# Nanobody edits against a Catenovulum UPF0033 domain-containing protein

Target: MEIDQFIDAVGLACPMPILKFKQNTKTLATGSIVKVTTSDPDSVNDFNAYSKHKGYRIIDRSVGSNLFEFIIQI

Starting nanobody (both chains numbered sequentially): EVQLLESGGGLVQAGDSLRLSCAASGRTFDILVMGWFRQAPGKEREFVAAIIVATGSSYYADSVKGRFTISRDNAKNTVYLQMNSLKPEDTAIYYCAAILPDGDRDGDFEAQFEYWGQGTQVTVSS

No binding was measured; every structure and outcome here came from a prediction model.

## Ser57→Thr

Ser57→Thr, in the binder's CDR2, left predicted binding about where it was. Neither version had a reliable pose, so there were no contacts to compare. The starting design remained the baseline.

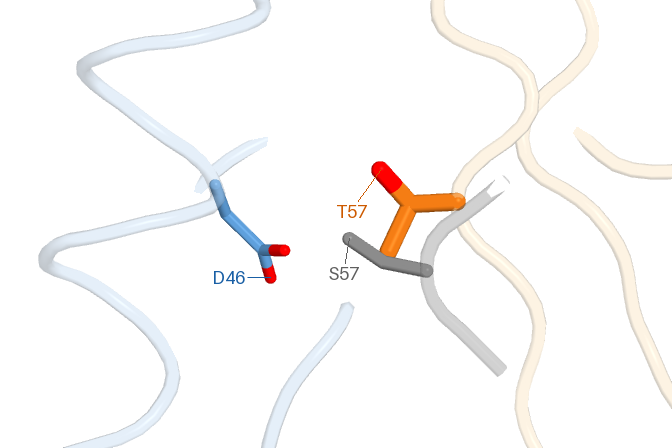
Ser57→Thr near the target's Asp46, with the old side chain in gray, the new in orange and target residues in blue. Each close-up shows one of several predicted models, with close polar atoms joined by dashes; the description keeps to bonds found in a majority of the models.

## Gly103→Val

Gly103→Val, in CDR3, was classed as neutral for predicted affinity. The model still could not place the binder with confidence, so this said little about the position, and glycine stayed.

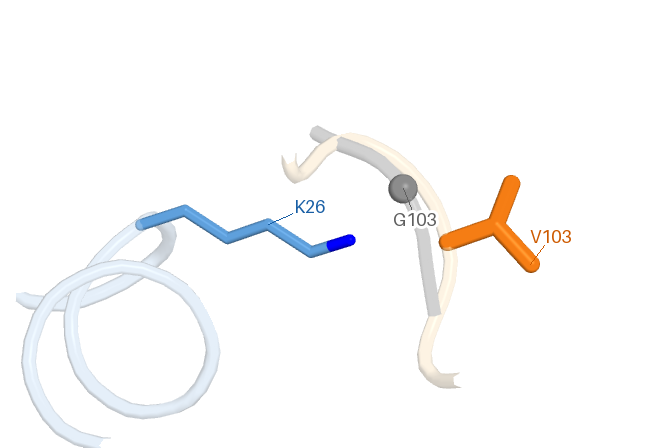
Gly103→Val near the target's Lys26, with the old binder overlaid on the new pose.

## Ile52→Tyr

Predicted binding of the Ile52→Tyr variant surpassed the baseline's. A credible pose emerged, with this CDR2 tyrosine lying against the target's Pro15, Asp46 and Ala49 and hydrogen bonding to the backbone of target Tyr50. A broad ring with a polar tip plausibly suited this partly nonpolar patch. The variant became the baseline.

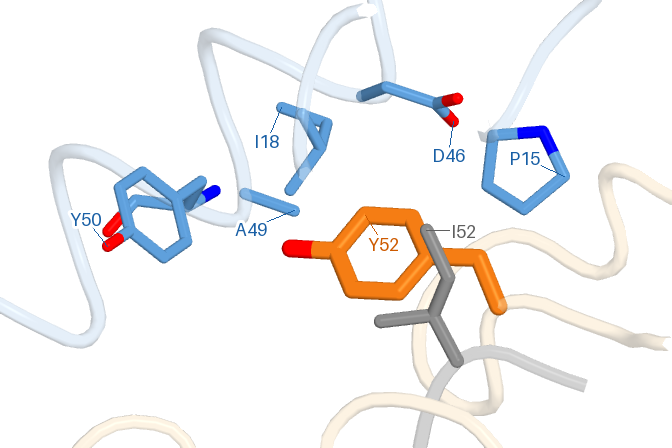
Ile52→Tyr with target Pro15, Ile18, Asp46, Ala49 and Tyr50.

## Thr55→Gly + Ser57→Gln

Thr55→Gly + Ser57→Gln came out far behind the baseline in predicted binding. Both CDR2 residues had hydrogen bonded to the target's Asp46, with Thr55 also resting on target Asn45 and Asp46, and Ser57 on target Cys14. Afterwards no pose was dependable. Removing both hydroxyls from that carboxylate was a likely cause, though neither edit could be blamed individually. Both were dropped.

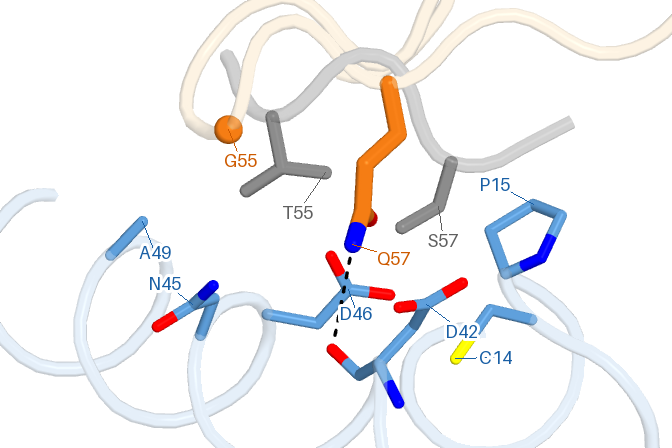
Thr55→Gly + Ser57→Gln with target Cys14, Asp42, Asn45 and Asp46.

## Pro101→Ala

Pro101→Ala made predicted binding much stronger. This CDR3 position kept its packing on the target's His53 and added a backbone hydrogen bond to target Lys54, while the binder's Asp102 gained a salt bridge to that lysine. Proline restricts the backbone and has no amide hydrogen, so replacing it may have let the loop settle into both interactions. Ala101 joined the baseline.

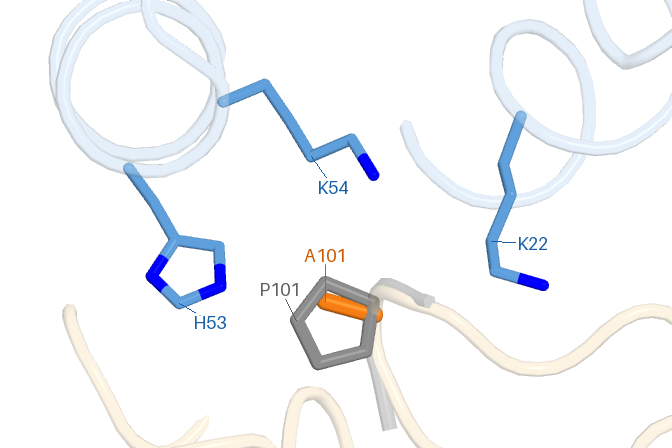
Pro101→Ala with target Lys22, His53 and Lys54.

## Phe29→Tyr

Adding Phe29→Tyr made no real difference to predicted binding. Either ring at this CDR1 position only grazed the target's His53, so the extra hydroxyl apparently had little to do. Phe29 stayed.

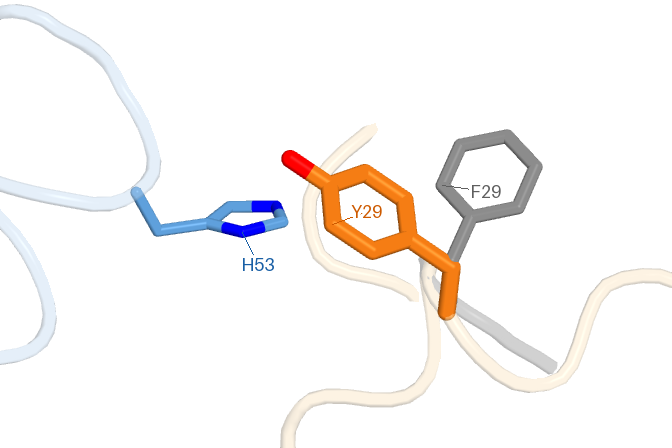
Phe29→Tyr beside the target's His53.

## Asp106→His

Asp106→His hardly moved predicted binding. The CDR3 aspartate had made a hydrogen bond to the target's Gln23 and a salt bridge to its Lys26, whereas histidine merely brushed both. However, the binder's Gly107 gained a backbone hydrogen bond to Gln23, and its Gln112 packed there too, perhaps offsetting the loss. The baseline kept Asp106.

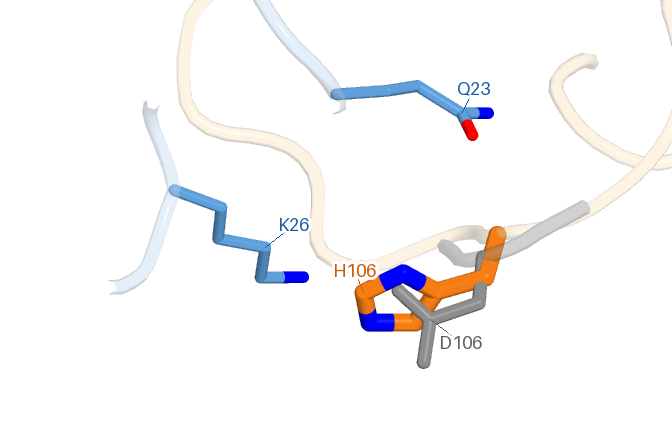
Asp106→His with target Gln23 and Lys26.

## Ser57→Lys

Ser57→Lys was classed as strongly reducing predicted affinity. Lysine formed a salt bridge to the target's Asp42 but gave up serine's packing on target Cys14 and hydrogen bond to target Asp46. Despite some gains elsewhere, binder Tyr52 came off target Pro15 and Ala49, and binder Leu32 off target Ile18. The charge pair seemingly could not pay for the packing that the long side chain disturbed. It was rejected.

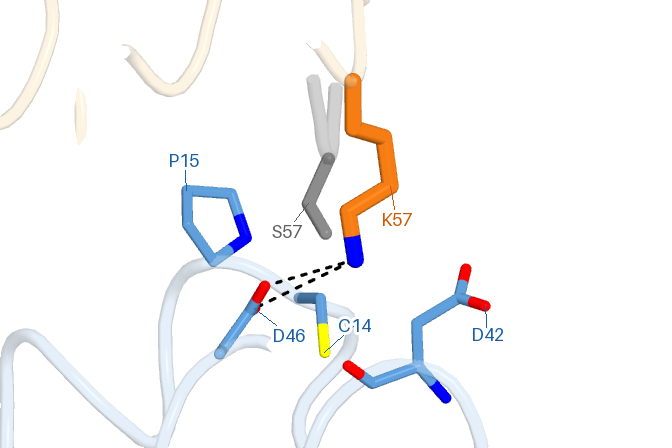
Ser57→Lys with target Cys14, Pro15, Asp42 and Asp46.

## Tyr52→Ser

The Tyr52→Ser variant trailed the baseline in predicted binding. Tyrosine had covered the target's Pro15, Asp46, Ala49 and Tyr50, and bonded to the Tyr50 backbone; serine offered just a hydrogen bond to Asp46. Binder Ser57 lost its own bond to that aspartate. Although the binder's Val33 now reached Pro15, serine was probably too small to fill the site. Tyr52 stayed.

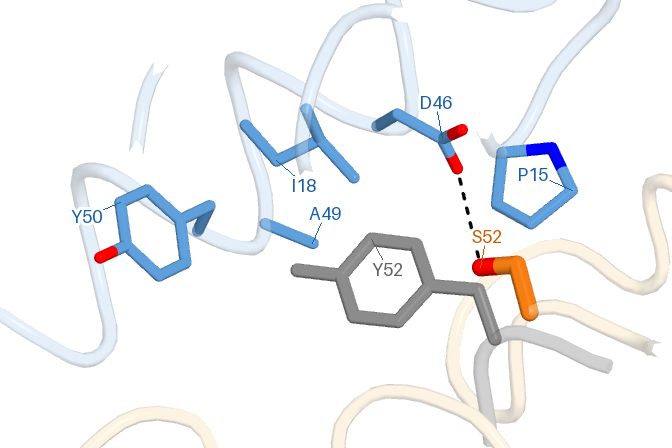
Tyr52→Ser with target Pro15, Asp46, Ala49 and Tyr50.

## Tyr52→Ile + Phe109→Leu

Tyr52→Ile + Phe109→Leu came out ahead of the baseline in predicted binding. The restored isoleucine packed on the target's Cys14, Pro15 and Asp46, giving up tyrosine's contacts with target Ala49 and Tyr50. In CDR3, Leu109 kept phenylalanine's contact with target Met16 but not with Leu19.

Elsewhere, binder Asp30 gained a hydrogen bond to target His53, binder Ser57 reached target Asp42, and binder Tyr59 moved from Met16 to Cys14. The smaller hydrophobic side chains may have let the loops seat better, but the credit could not be divided. Both edits entered the baseline.

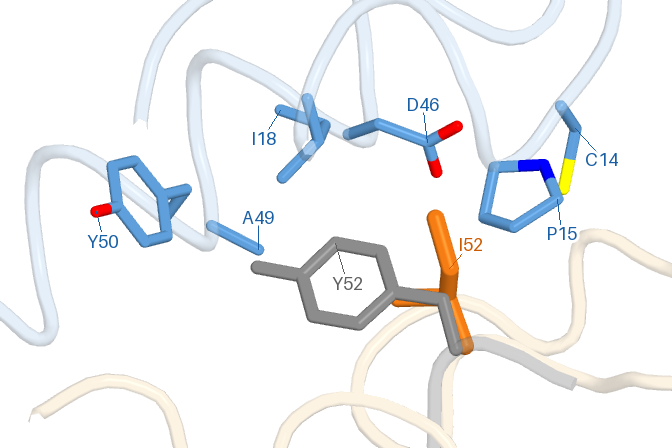
Tyr52→Ile with target Cys14, Pro15, Asp46, Ala49 and Tyr50.

## Gly103→Leu

Gly103→Leu made predicted binding much weaker. The backbone hydrogen bond to the target's Lys22 survived, but binder Asp30 lost its bond to target His53 and binder Asp106 stopped packing on target Gln23. Leucine may have strained a loop shape that glycine allowed. Valine had been neutral here, but in a binder with no settled pose to disturb. Gly103 was retained.

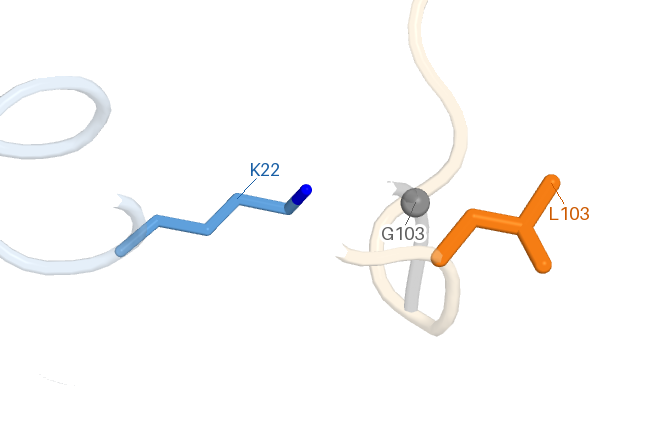
Gly103→Leu beside the target's Lys22.

## Phe29→Tyr

Adding Phe29→Tyr to the updated baseline left predicted binding essentially unchanged. As before, both rings made only glancing contact with the target's His53, suggesting a peripheral position. The edit was not kept.

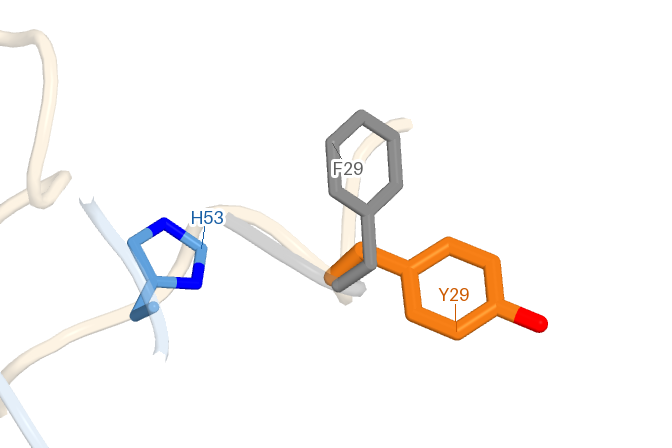
Phe29→Tyr next to the target's His53.

## Ser57→Leu

Ser57→Leu severely impaired predicted binding. Serine had sat against the target's Cys14 and Asp42 while hydrogen bonding to its Asp46. Leucine, unable to make that bond, lay on target Asp46 and Ala49 instead. The pose shifted, pulling binder Ile52 off Cys14 and binder Leu32 off target Ile18. Together with the lysine result, this suggested a site suited to a small hydroxyl side chain. Ser57 stayed.

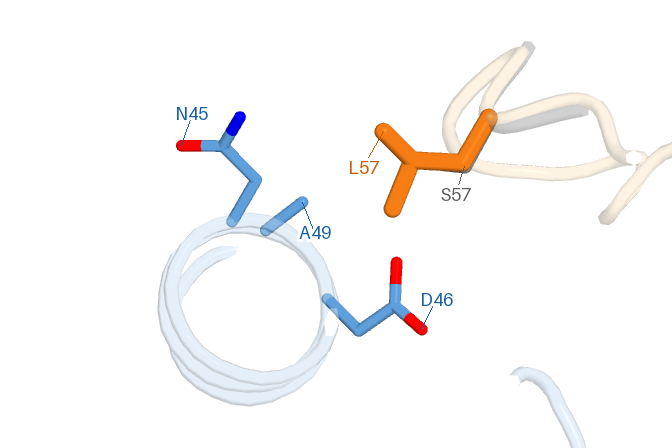
Ser57→Leu with target Asn45, Asp46 and Ala49, the old binder overlaid on the new pose.

## Gly107→Asn

Gly107→Asn was classed as sharply lowering predicted affinity. This CDR3 glycine had only skimmed the target's Gln23, and asparagine made no lasting contact. The neighboring Asp106 lost its hydrogen bond to Gln23, but that alone hardly explained so large a drop; the loop may have needed glycine's flexibility. The baseline was unchanged.

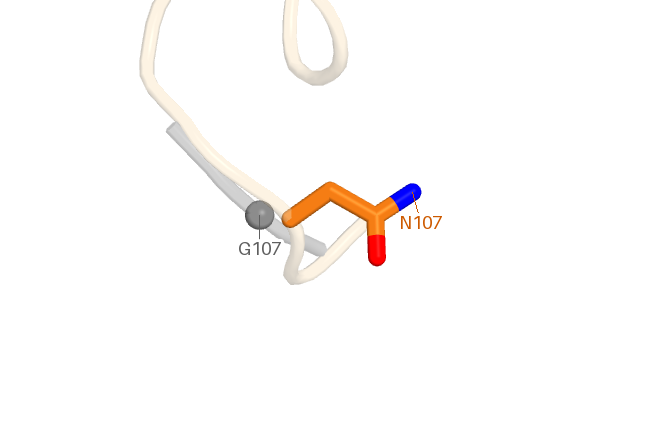
Gly107→Asn, with no target residue near enough to draw.

## Leu32→Ser

Predicted binding of the Leu32→Ser variant fell far short of the baseline's. This CDR1 leucine had packed on the target's Ile18 and Tyr50, while serine hydrogen bonded to target Lys22 instead. CDR2 contacts rearranged too, with Ile52 leaving target Cys14 and Thr55 moving from target Asn45 to Ala49. An added polar bond was apparently a poor substitute for a hydrophobic anchor. Leu32 was kept.

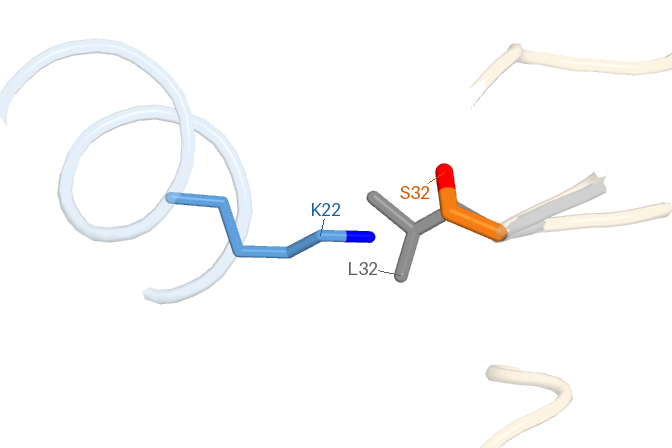
Leu32→Ser near the target's Lys22, with the old binder overlaid on the new pose.

## Ala101→Gly

Ala101→Gly came out far behind the baseline in predicted binding. Alanine had lightly touched the target's Lys22, Tyr50, His53 and Lys54, and glycine lost the His53 contact. Binder Asp30 also let go of His53, and CDR2 rearranged much as it had with Leu32→Ser. Since proline had also done worse, alanine may have offered a useful middle ground between rigid and floppy. It stayed.

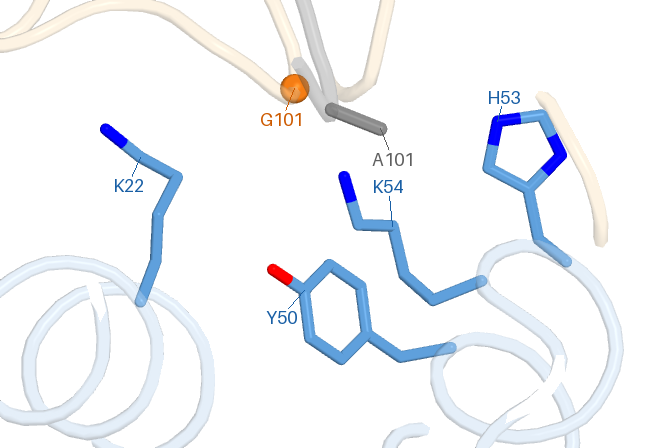
Ala101→Gly with target Lys22, Tyr50, His53 and Lys54.

## Ala54→Gly + Asp104→Tyr

Ala54→Gly + Asp104→Tyr made predicted binding much weaker. In CDR2, a faint contact with the target's Ala49 gave way to a backbone hydrogen bond to its His53. In CDR3, aspartate had been at the fringe of target Lys22 and Lys26, whereas tyrosine packed on target Met16, Leu19, Lys20 and Gln23. The pose shifted, and binder Leu32 left target Ile18 and Tyr50. The new contacts seemingly did not compensate, though the edits' effects could not be separated. Neither was kept.

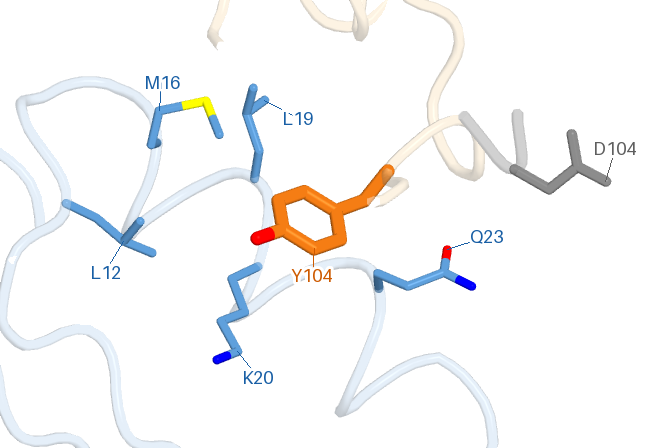
Asp104→Tyr with target Met16, Leu19, Lys20 and Gln23, the old binder overlaid on the new pose.

## The resulting design

The best design was the Tyr52→Ile + Phe109→Leu variant. With position 52 back to isoleucine, it differed from the start only by Pro101→Ala + Phe109→Leu, yet had far better predicted binding and a confidently modelled interface.

Final sequence: EVQLLESGGGLVQAGDSLRLSCAASGRTFDILVMGWFRQAPGKEREFVAAIIVATGSSYYADSVKGRFTISRDNAKNTVYLQMNSLKPEDTAIYYCAAILADGDRDGDLEAQFEYWGQGTQVTVSS

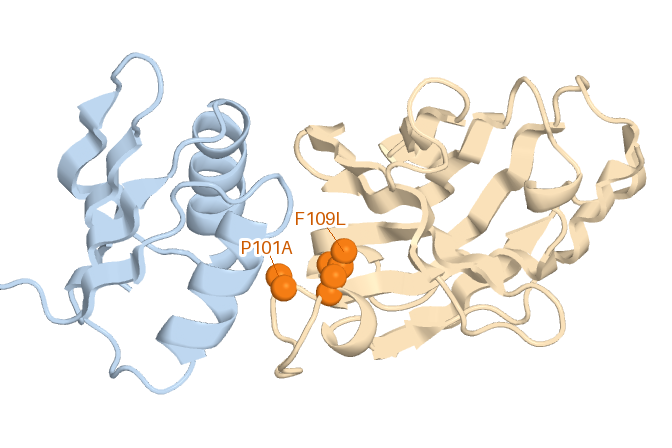
The final complex, with the target in pale blue, the binder in pale orange and side chains that differ from the start as orange spheres.

## What the predictions favored

The predictions favored nonpolar cover over the target's Ala13 to Leu19 stretch. Binder Leu32 lay on target Ile18 and Tyr50, Ile52 on Cys14 and Pro15, Tyr59 on Ala13 and Cys14, Leu109 on Met16, and Ile99 and Gln112 on Leu19. Positions 32 and 52 appeared to need hydrophobic bulk, since serine did worse at both.

The target's Asp46 was best served by the small hydroxyl side chains of binder Thr55 and Ser57. On the polar side, binder Asp102 and Asp106 paired with target Lys54 and Lys26, although Asp106 was replaceable by histidine. Binder Asp30 bonded to target His53, but that bond also appeared in weaker variants. In CDR3, the models preferred alanine at 101 and glycine at 107 and 103, the latter bonding through its backbone to target Lys22.

The predictions argued against long or bulky side chains at 57, proline or glycine at 101, and replacing glycine at 103 or 107 in the docked loop. They also disfavored new contacts, even a salt bridge, that came at the price of the hydrophobic packing around the target's Cys14, Pro15 and Ile18.